# Substitutions at the interface between a minibinder and an Fe-S metabolism associated protein

The target is the Fe-S metabolism associated domain-containing protein from Dysgonomonas.

Target sequence: MTLQEKQTEFIELFNSLESWTDRFQFLIDIGSGLDGLPEVMKCTLTQITSCNSRTFFYPSVFDGIVHIRGWSNSAIMSGLIAMLQMIFNGCQVDEIWEAKILNTIDFHLRTDLINNLTEQRKSGLLEMINRVIRL

Starting minibinder sequence: MAGPMDPETRRQVDAALDALDAFGEEVESMSPAVRRLYKANRRELFEILLGIEPEDARAAAEEFLRSR

The predicted pose of the binder on its target:
Amino acid sequence: MTLQEKQTEFIELFNSLESWTDRFQFLIDIGSGLDGLPEVMKCTLTQITSCNSRTFFYPSVFDGIVHIRGWSNSAIMSGLIAMLQMIFNGCQVDEIWEAKILNTIDFHLRTDLINNLTEQRKSGLLEMINRVIRL
Amino acid sequence: MAGPMDPETRRQVDAALDALDAFGEEVESMSPAVRRLYKANRRELFEILLGIEPEDARAAAEEFLRSR
Repeated sequence: MTLQEKQTEFIELFNSLESWTDRFQFLIDIGSGLDGLPEVMKCTLTQITSCNSRTFFYPSVFDGIVHIRGWSNSAIMSGLIAMLQMIFNGCQVDEIWEAKILNTIDFHLRTDLINNLTEQRKSGLLEMINRVIRL
Repeated sequence: MAGPMDPETRRQVDAALDALDAFGEEVESMSPAVRRLYKANRRELFEILLGIEPEDARAAAEEFLRSR
């Protein structure tokens, strides 16, 4: 699937949930499936510094393919990392660069997630997205 | 597009997420078995914490995990 198809699929899934309680429960549930990070990767270079929790985020490219790993002691930040995996993992990095130029990465707006997070969680999400689009 | 949460739901969700995060921080210093139970049960813990006053949250979370 393309990046835009994966983004659309996530938006439709998330918006089909009836309440914000269900949407946060969904995020927490997918965050519990994170594989985590080795302790050596929980360091200053991977740390997300704009949120209050201990959150580490490692987007990378191998053979032109995007891979996201991460860990957080926060249930909701773990869910946000897992959401980013669902949207970006397996994409060609060229799709990320094109979407950045065209400004078509907008799932956080189209789900209204940006307006339903506290400021520190919103800042953490935006920092993680920014690291993905800079790959 | 879903709009913003109503103020009462926003208050309850923010409090529950904050309580769950505070407990998650404490769990980092606990045994691997407890950390695994916490991770596996975070969704249900969130649901329980939505109905709990902040001062009771830690005890409710501990009791829930102990029952597992």

Every structure and binding outcome described here is a computational prediction, not a measurement.

## The two interface helices and the N-terminal loop

In models of the complex, the A2S, V13L, D18K, R42Y variant binds far less favorably than the starting design, which remains the running best. The variant cannot be placed reliably on the target, so only the old contacts are informative. Binder D18 forms a salt bridge with target R121, which a lysine would be expected to repel, and binder R42 hydrogen-bonds to target S32 and the G31 backbone. Either change may contribute, as may altered packing of binder positions 2 and 13 against target W20 and F24.

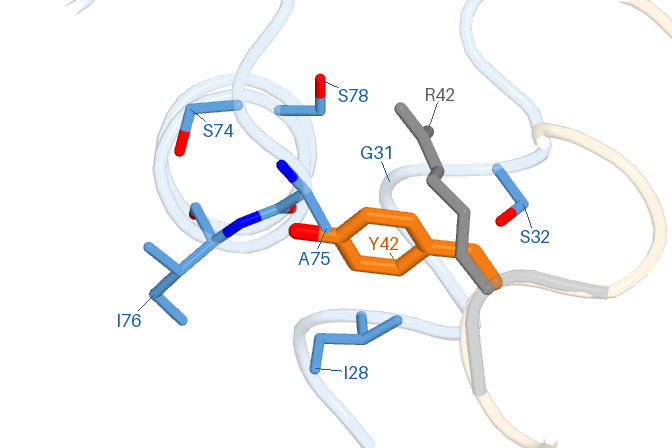
R42Y, overlaid on the earlier pose near target G31, S32 and A75, with the old side chain gray, the new one orange and target residues blue. The close-ups each come from a single predicted structure, whose polar contacts are dashed; the text counts only contacts that most of the models share.

Calculations indicate that L20E with R42I strongly disfavors complex formation. No dependable binding arrangement emerges. Both original side chains rest against target A75. Glutamate would bring a charge to that small nonpolar residue, and isoleucine cannot make the side-chain hydrogen bonds of arginine, but the two effects cannot be separated.

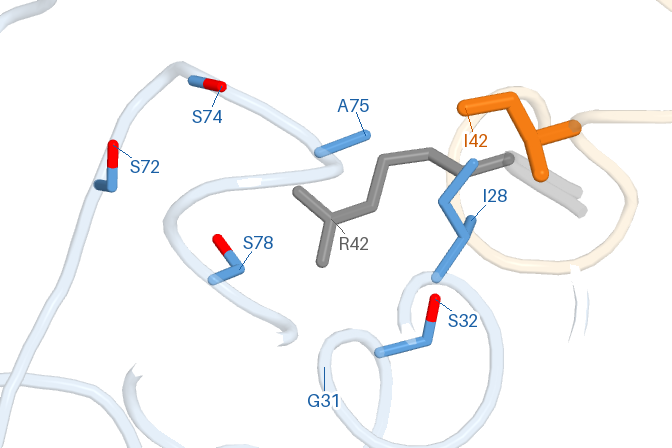
R42I, overlaid on the earlier pose beside target I28, G31, S32 and A75.

For A2K with Y38R, the predicted verdict is a large loss. Binder position 2, in the N-terminal loop, moves from target W20 to target R23, bringing two positive charges close together. Binder Y38 on helix 2 only grazes target N73 and A75, and its replacement holds no lasting contact. Elsewhere, binder E28 loses its salt bridge to target R54 and its contacts with N73, so both repulsion and a loosened helix 1 are plausible causes.

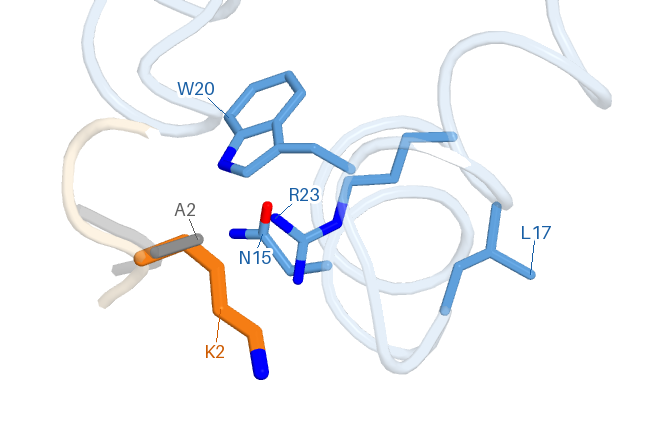
A2K with target N15, W20 and R23.

In terms of predicted binding, the combination G3R, R10L, V13S, R43Y is a large step backward from the running best. Binder R3 keeps the backbone hydrogen bond to target W20, S13 still meets target F24, and Y43 lies against target Q25 and I28. Binder L10, however, cannot reproduce the arginine's hydrogen bonds to the target backbone at N115 and L117. Binder D14 gains a salt bridge to target R121 while binder D21 and E28 lose theirs, suggesting an unfavorable redistribution of contacts along helix 1.

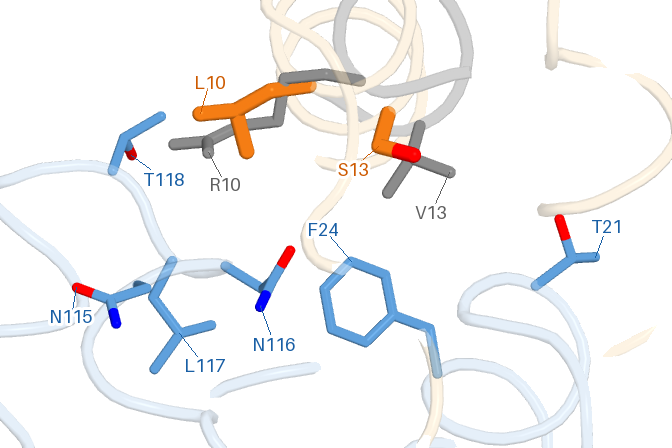
R10L and V13S with target F24, N115, N116, L117 and T118.

The L17A, R43F variant is expected to bind much less tightly than the running best. Binder position 17 on helix 1 exchanges target F24 for I76, while F43 on helix 2 retains contact with target Q25 and D29. Hydrogen bonds from binder G3, E28 and K39 also disappear. Removing leucine from the aromatic ring of target F24 may leave the whole binder less well seated.

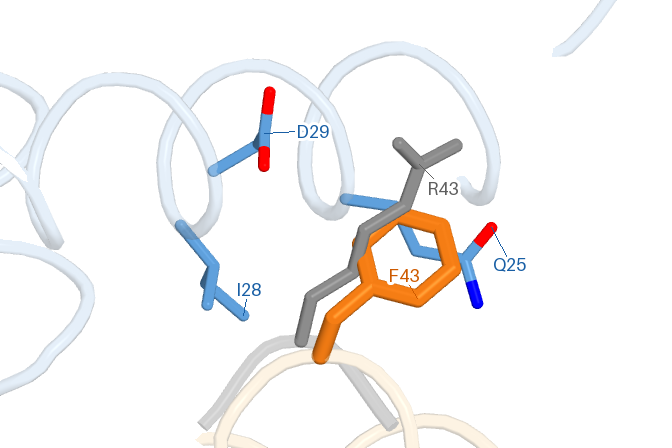
R43F with target Q25, I28 and D29.

After T9R, E25W, R42V and F46N, the binder is predicted to bind about as before, and the substitutions are not carried forward. Binder position 9 stays at the fringe of target T21, whereas W25 makes new packing against target S53, R54 and N73. Binder V42 and N46 touch only target I28, giving up the hydrogen bonds to G31 and S32 and the packing against F24. The tryptophan may offset these losses. In this combination at least, binder R42 and F46 are replaceable.

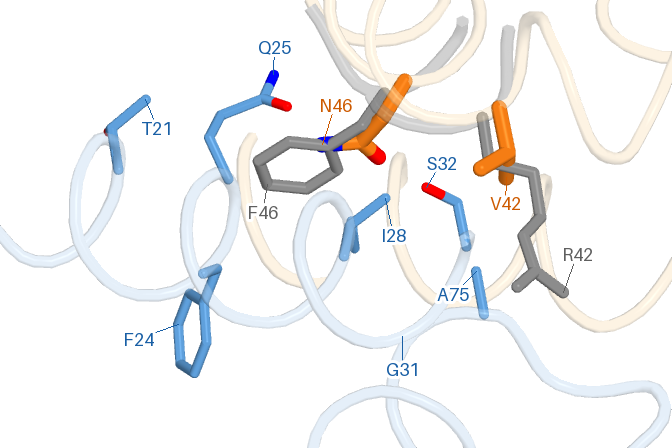
R42V and F46N with target F24, Q25, I28, G31 and S32.

## The surfaces around target S74, A75 and F24

When modelled with the target, the A2R, D18E, L20E, D21L variant binds far less favorably than the running best. Its position on the target is unresolved. Binder D21 on helix 1 originally hydrogen-bonds to target S74 and the A75 backbone and pairs with R121, none of which a leucine side chain can do. L20E also puts charge where leucine met target A75, so the pair reverses a polar and nonpolar pattern that appears to suit this surface.

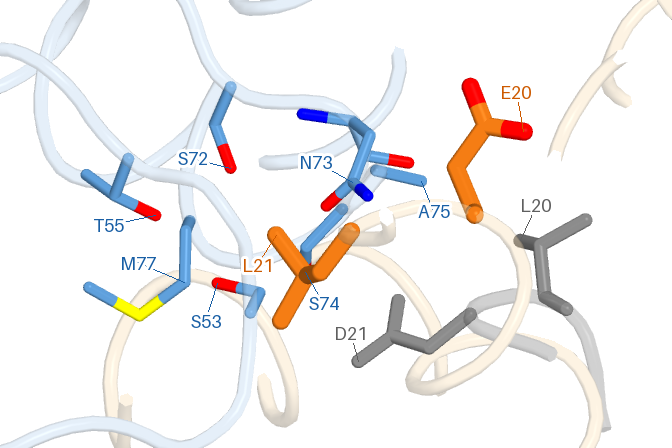
D21L and L20E, overlaid on the earlier pose near target N73, S74 and A75.

Calculations indicate that G3Y, D18Y, R42W and F46K together strongly disfavor the complex. No well-defined bound structure results. The set removes the acid facing target R121, adds bulky rings at three binder positions, and puts a charge where binder F46 covers target F24 and I28. Any of these could be responsible.

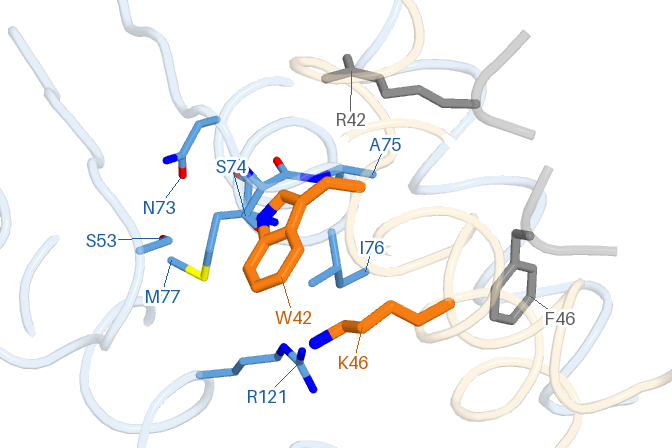
R42W and F46K, overlaid on the earlier pose with target S74, A75, I76 and R121.

For A2P, G3K, D21G and L50R, the computed verdict is a large loss. The new contacts cannot be read because the placement is uncertain. Glycine removes the polar interactions of binder D21 and generally destabilizes helices, making it a plausible cause. The loop changes beside target W20 and the loss of leucine against target T21 may also matter.

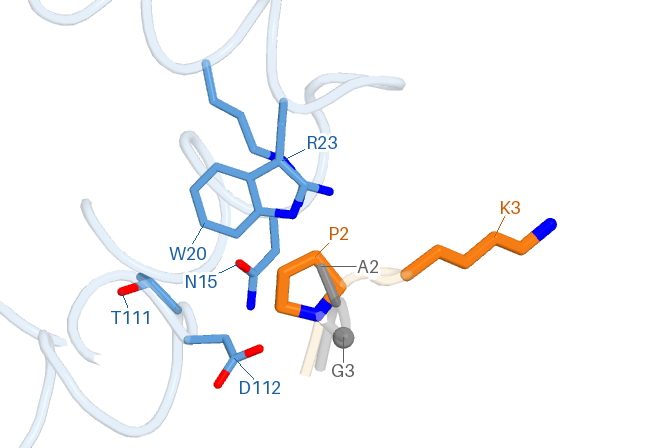
A2P and G3K, overlaid on the earlier pose near target W20, R23, T111 and D112.

In predicted binding, the A2S, V13A, L17A, R43I variant falls far behind the running best. It too lacks a reliable pose. Binder V13 and L17 lie one helical turn apart and both contact target F24, so shortening them together probably hollows out a hydrophobic patch. The effects of S2 and I43 are not isolated.

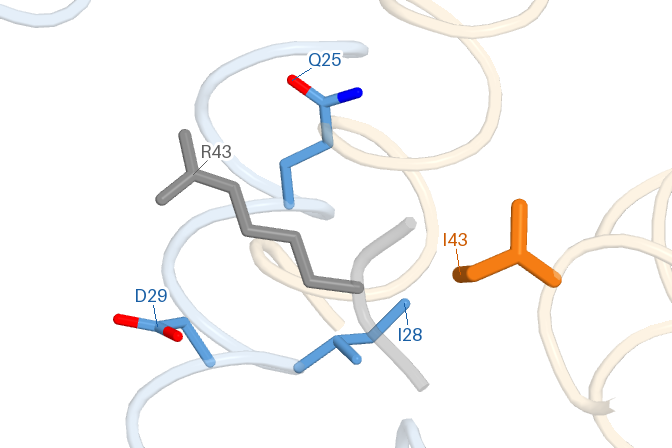
R43I, overlaid on the earlier pose beside target Q25, I28 and D29.

## The binder's N-terminus and helix 1

The M1H, M5N variant is expected to bind much less tightly than the running best. Binder H1 loses the contact with target R110. Binder M5 originally lies against target W20, F24 and N116 and makes a backbone hydrogen bond to N116, whereas the shorter, polar asparagine only brushes W20. Hydrogen bonds from binder G3 to target W20 and from binder R10 to target L117 also go, suggesting that the methionine anchors the loop.

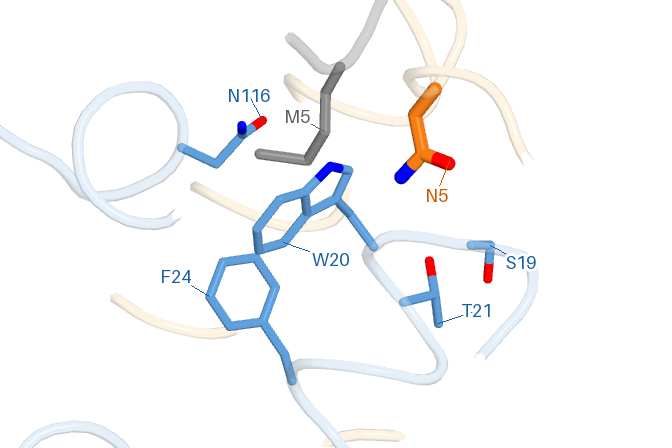
M5N with target W20, F24 and N116.

After E25V and E28M, the binder is predicted to bind more loosely. Binder position 25 remains marginal beside target N73. Binder E28 had packed against target R54, W71 and N73, with a salt bridge to R54 and a hydrogen bond to N73, but methionine keeps no stable contact. The missing carboxylate is the likelier cause.

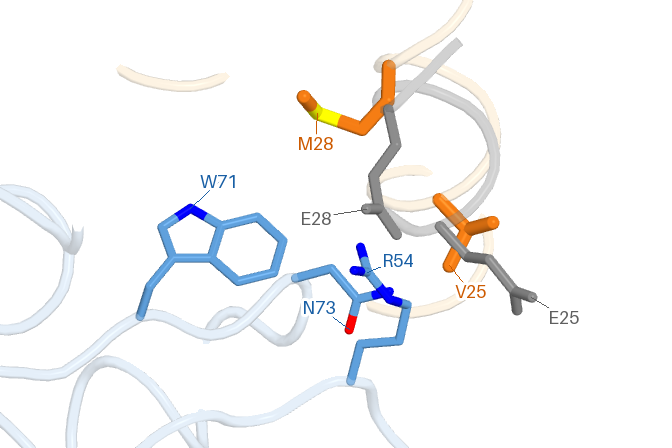
E28M and E25V with target R54, W71 and N73.

In the modelled complex, the L17Q, K39H variant binds far less favorably than the running best. No trustworthy arrangement is found. Glutamine would put a polar amide against target F24, and histidine may not reach the target L34 backbone as binder K39 does. The result fits a need for leucine at binder position 17, although that position is not changed alone.

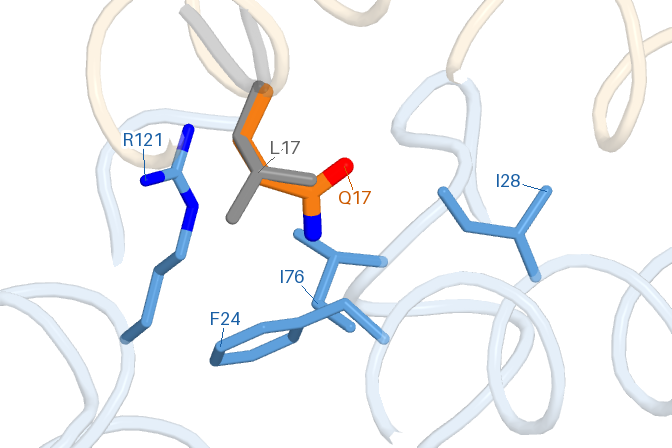
L17Q, overlaid on the earlier pose near target F24, I28, I76 and R121.

## Helix 2, the loop and neighboring contacts

Calculations indicate that S29G with R43A disfavors complex formation. Binder A43 still touches target D29 but no longer reaches Q25. Binder position 29 has no persistent target contact before or after, although glycine could weaken helix 1. Reduced packing and greater flexibility are both possible explanations.

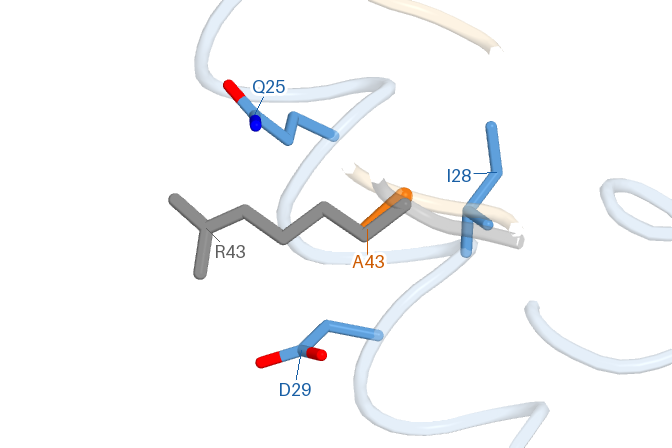
R43A with target Q25, I28 and D29.

For A2P with E47K, the predicted verdict is a gain, and this variant becomes the running best. Where alanine touched only target W20, binder P2 fits against target N15, W20, R23 and T111. Its rigid, uncharged ring may both fill this site and order the loop. On helix 2, binder K47 packs against target Q25, which glutamate scarcely reached, while binder R43 leaves that residue. Neither substitution can take sole credit, but the earlier loss in a variant containing A2P evidently depended on the accompanying changes.

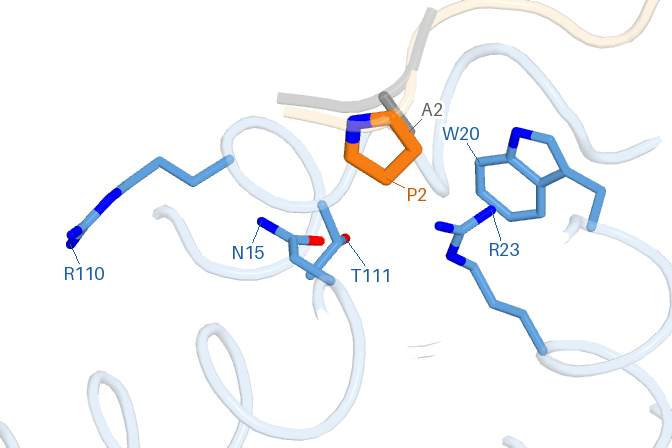
A2P with target N15, W20, R23 and T111.

In terms of predicted binding, adding M1S, P4L, R43V and E62R is an improvement over the running best, and all four are carried forward. Binder S1 replaces packing against target R110 and D112 with a hydrogen bond to D112, and the backbone of binder G3 gains another to the same residue. Binder L4 rests on target N115, where proline made only glancing contacts nearby.

On helix 2, binder V43 gives up the salt bridge that R43 makes with target D29 in the preceding design, but packs against Q25, I28 and D29. Binder R62 on helix 3 stays out of the interface. A better attached loop and compact packing at position 43 could each contribute.

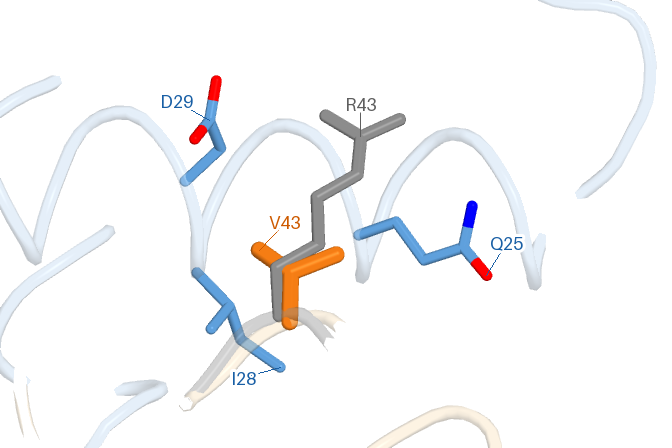
R43V with target Q25, I28 and D29.

The L4F, R10Y, E28D, F46L variant is expected to bind much less tightly than this running best, and is not kept. Binder F4 still meets target N115, and binder Y10 hydrogen-bonds to the target backbone at L117 and T118 instead of N115. Binder D28 keeps its charge but loses target R54, W71 and N73, perhaps because it is one carbon shorter. Binder L46 retains target Q25 but leaves F24 and I28. A new salt bridge from binder D14 to target R121 apparently does not compensate.

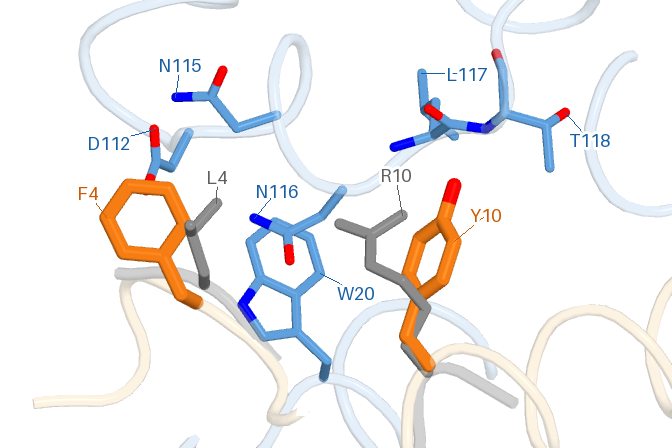
R10Y and L4F with target N115, N116, L117 and T118.

## The interface as a whole

The best design overall carries M1S, A2P, P4L, R43V, E47K and E62R. It is predicted to bind better than the starting design, and its interface is modelled with confidence.

Final minibinder sequence: SPGLMDPETRRQVDAALDALDAFGEEVESMSPAVRRLYKANRVELFKILLGIEPEDARAAAREFLRSR

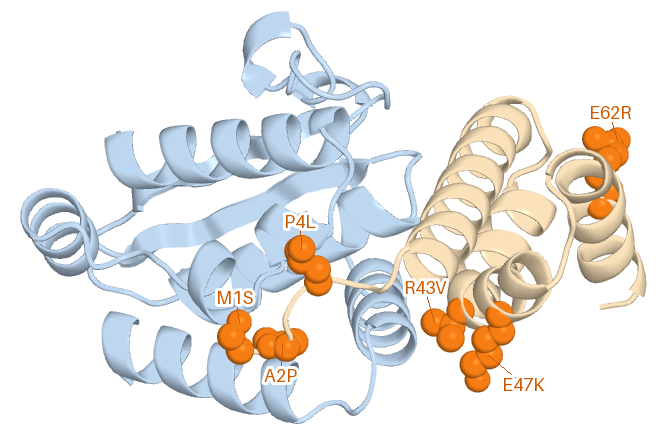
The final complex, with the target pale blue, the binder pale orange and side chains that differ from the start as orange spheres.

Because every variant combines substitutions, preferences at single positions are inferences. In the binder's loop, the predictions favor a small hydrogen-bonding residue at position 1 for target D112, proline at 2 beside target W20, leucine at 4 against target N115, and methionine at 5 against target W20 and F24. Binder G3 supplies backbone hydrogen bonds between them.

Along helix 1, they favor keeping binder R10 for the target backbone at N115, the nonpolar V13 and L17 against target F24, and L20 against target A75. Acidic binder residues complete this face: D18 and D21 pair with target R121, D21 also bonds to target S74, and position 28 seems to need the full reach of glutamate for target R54 and N73.

On helix 2, the favored arrangement has binder K39 and R42 making hydrogen bonds, with V43, F46 and K47 covering the target helix from F24 to D29. Binder positions 42 and 46 show some latitude, but only in the variant that also adds W25. The predictions argue against a positive charge near target R23 or R121, a charge against target A75, smaller or polar residues at binder positions 5, 13 and 17, and removal of the acids at binder positions 18, 21 and 28.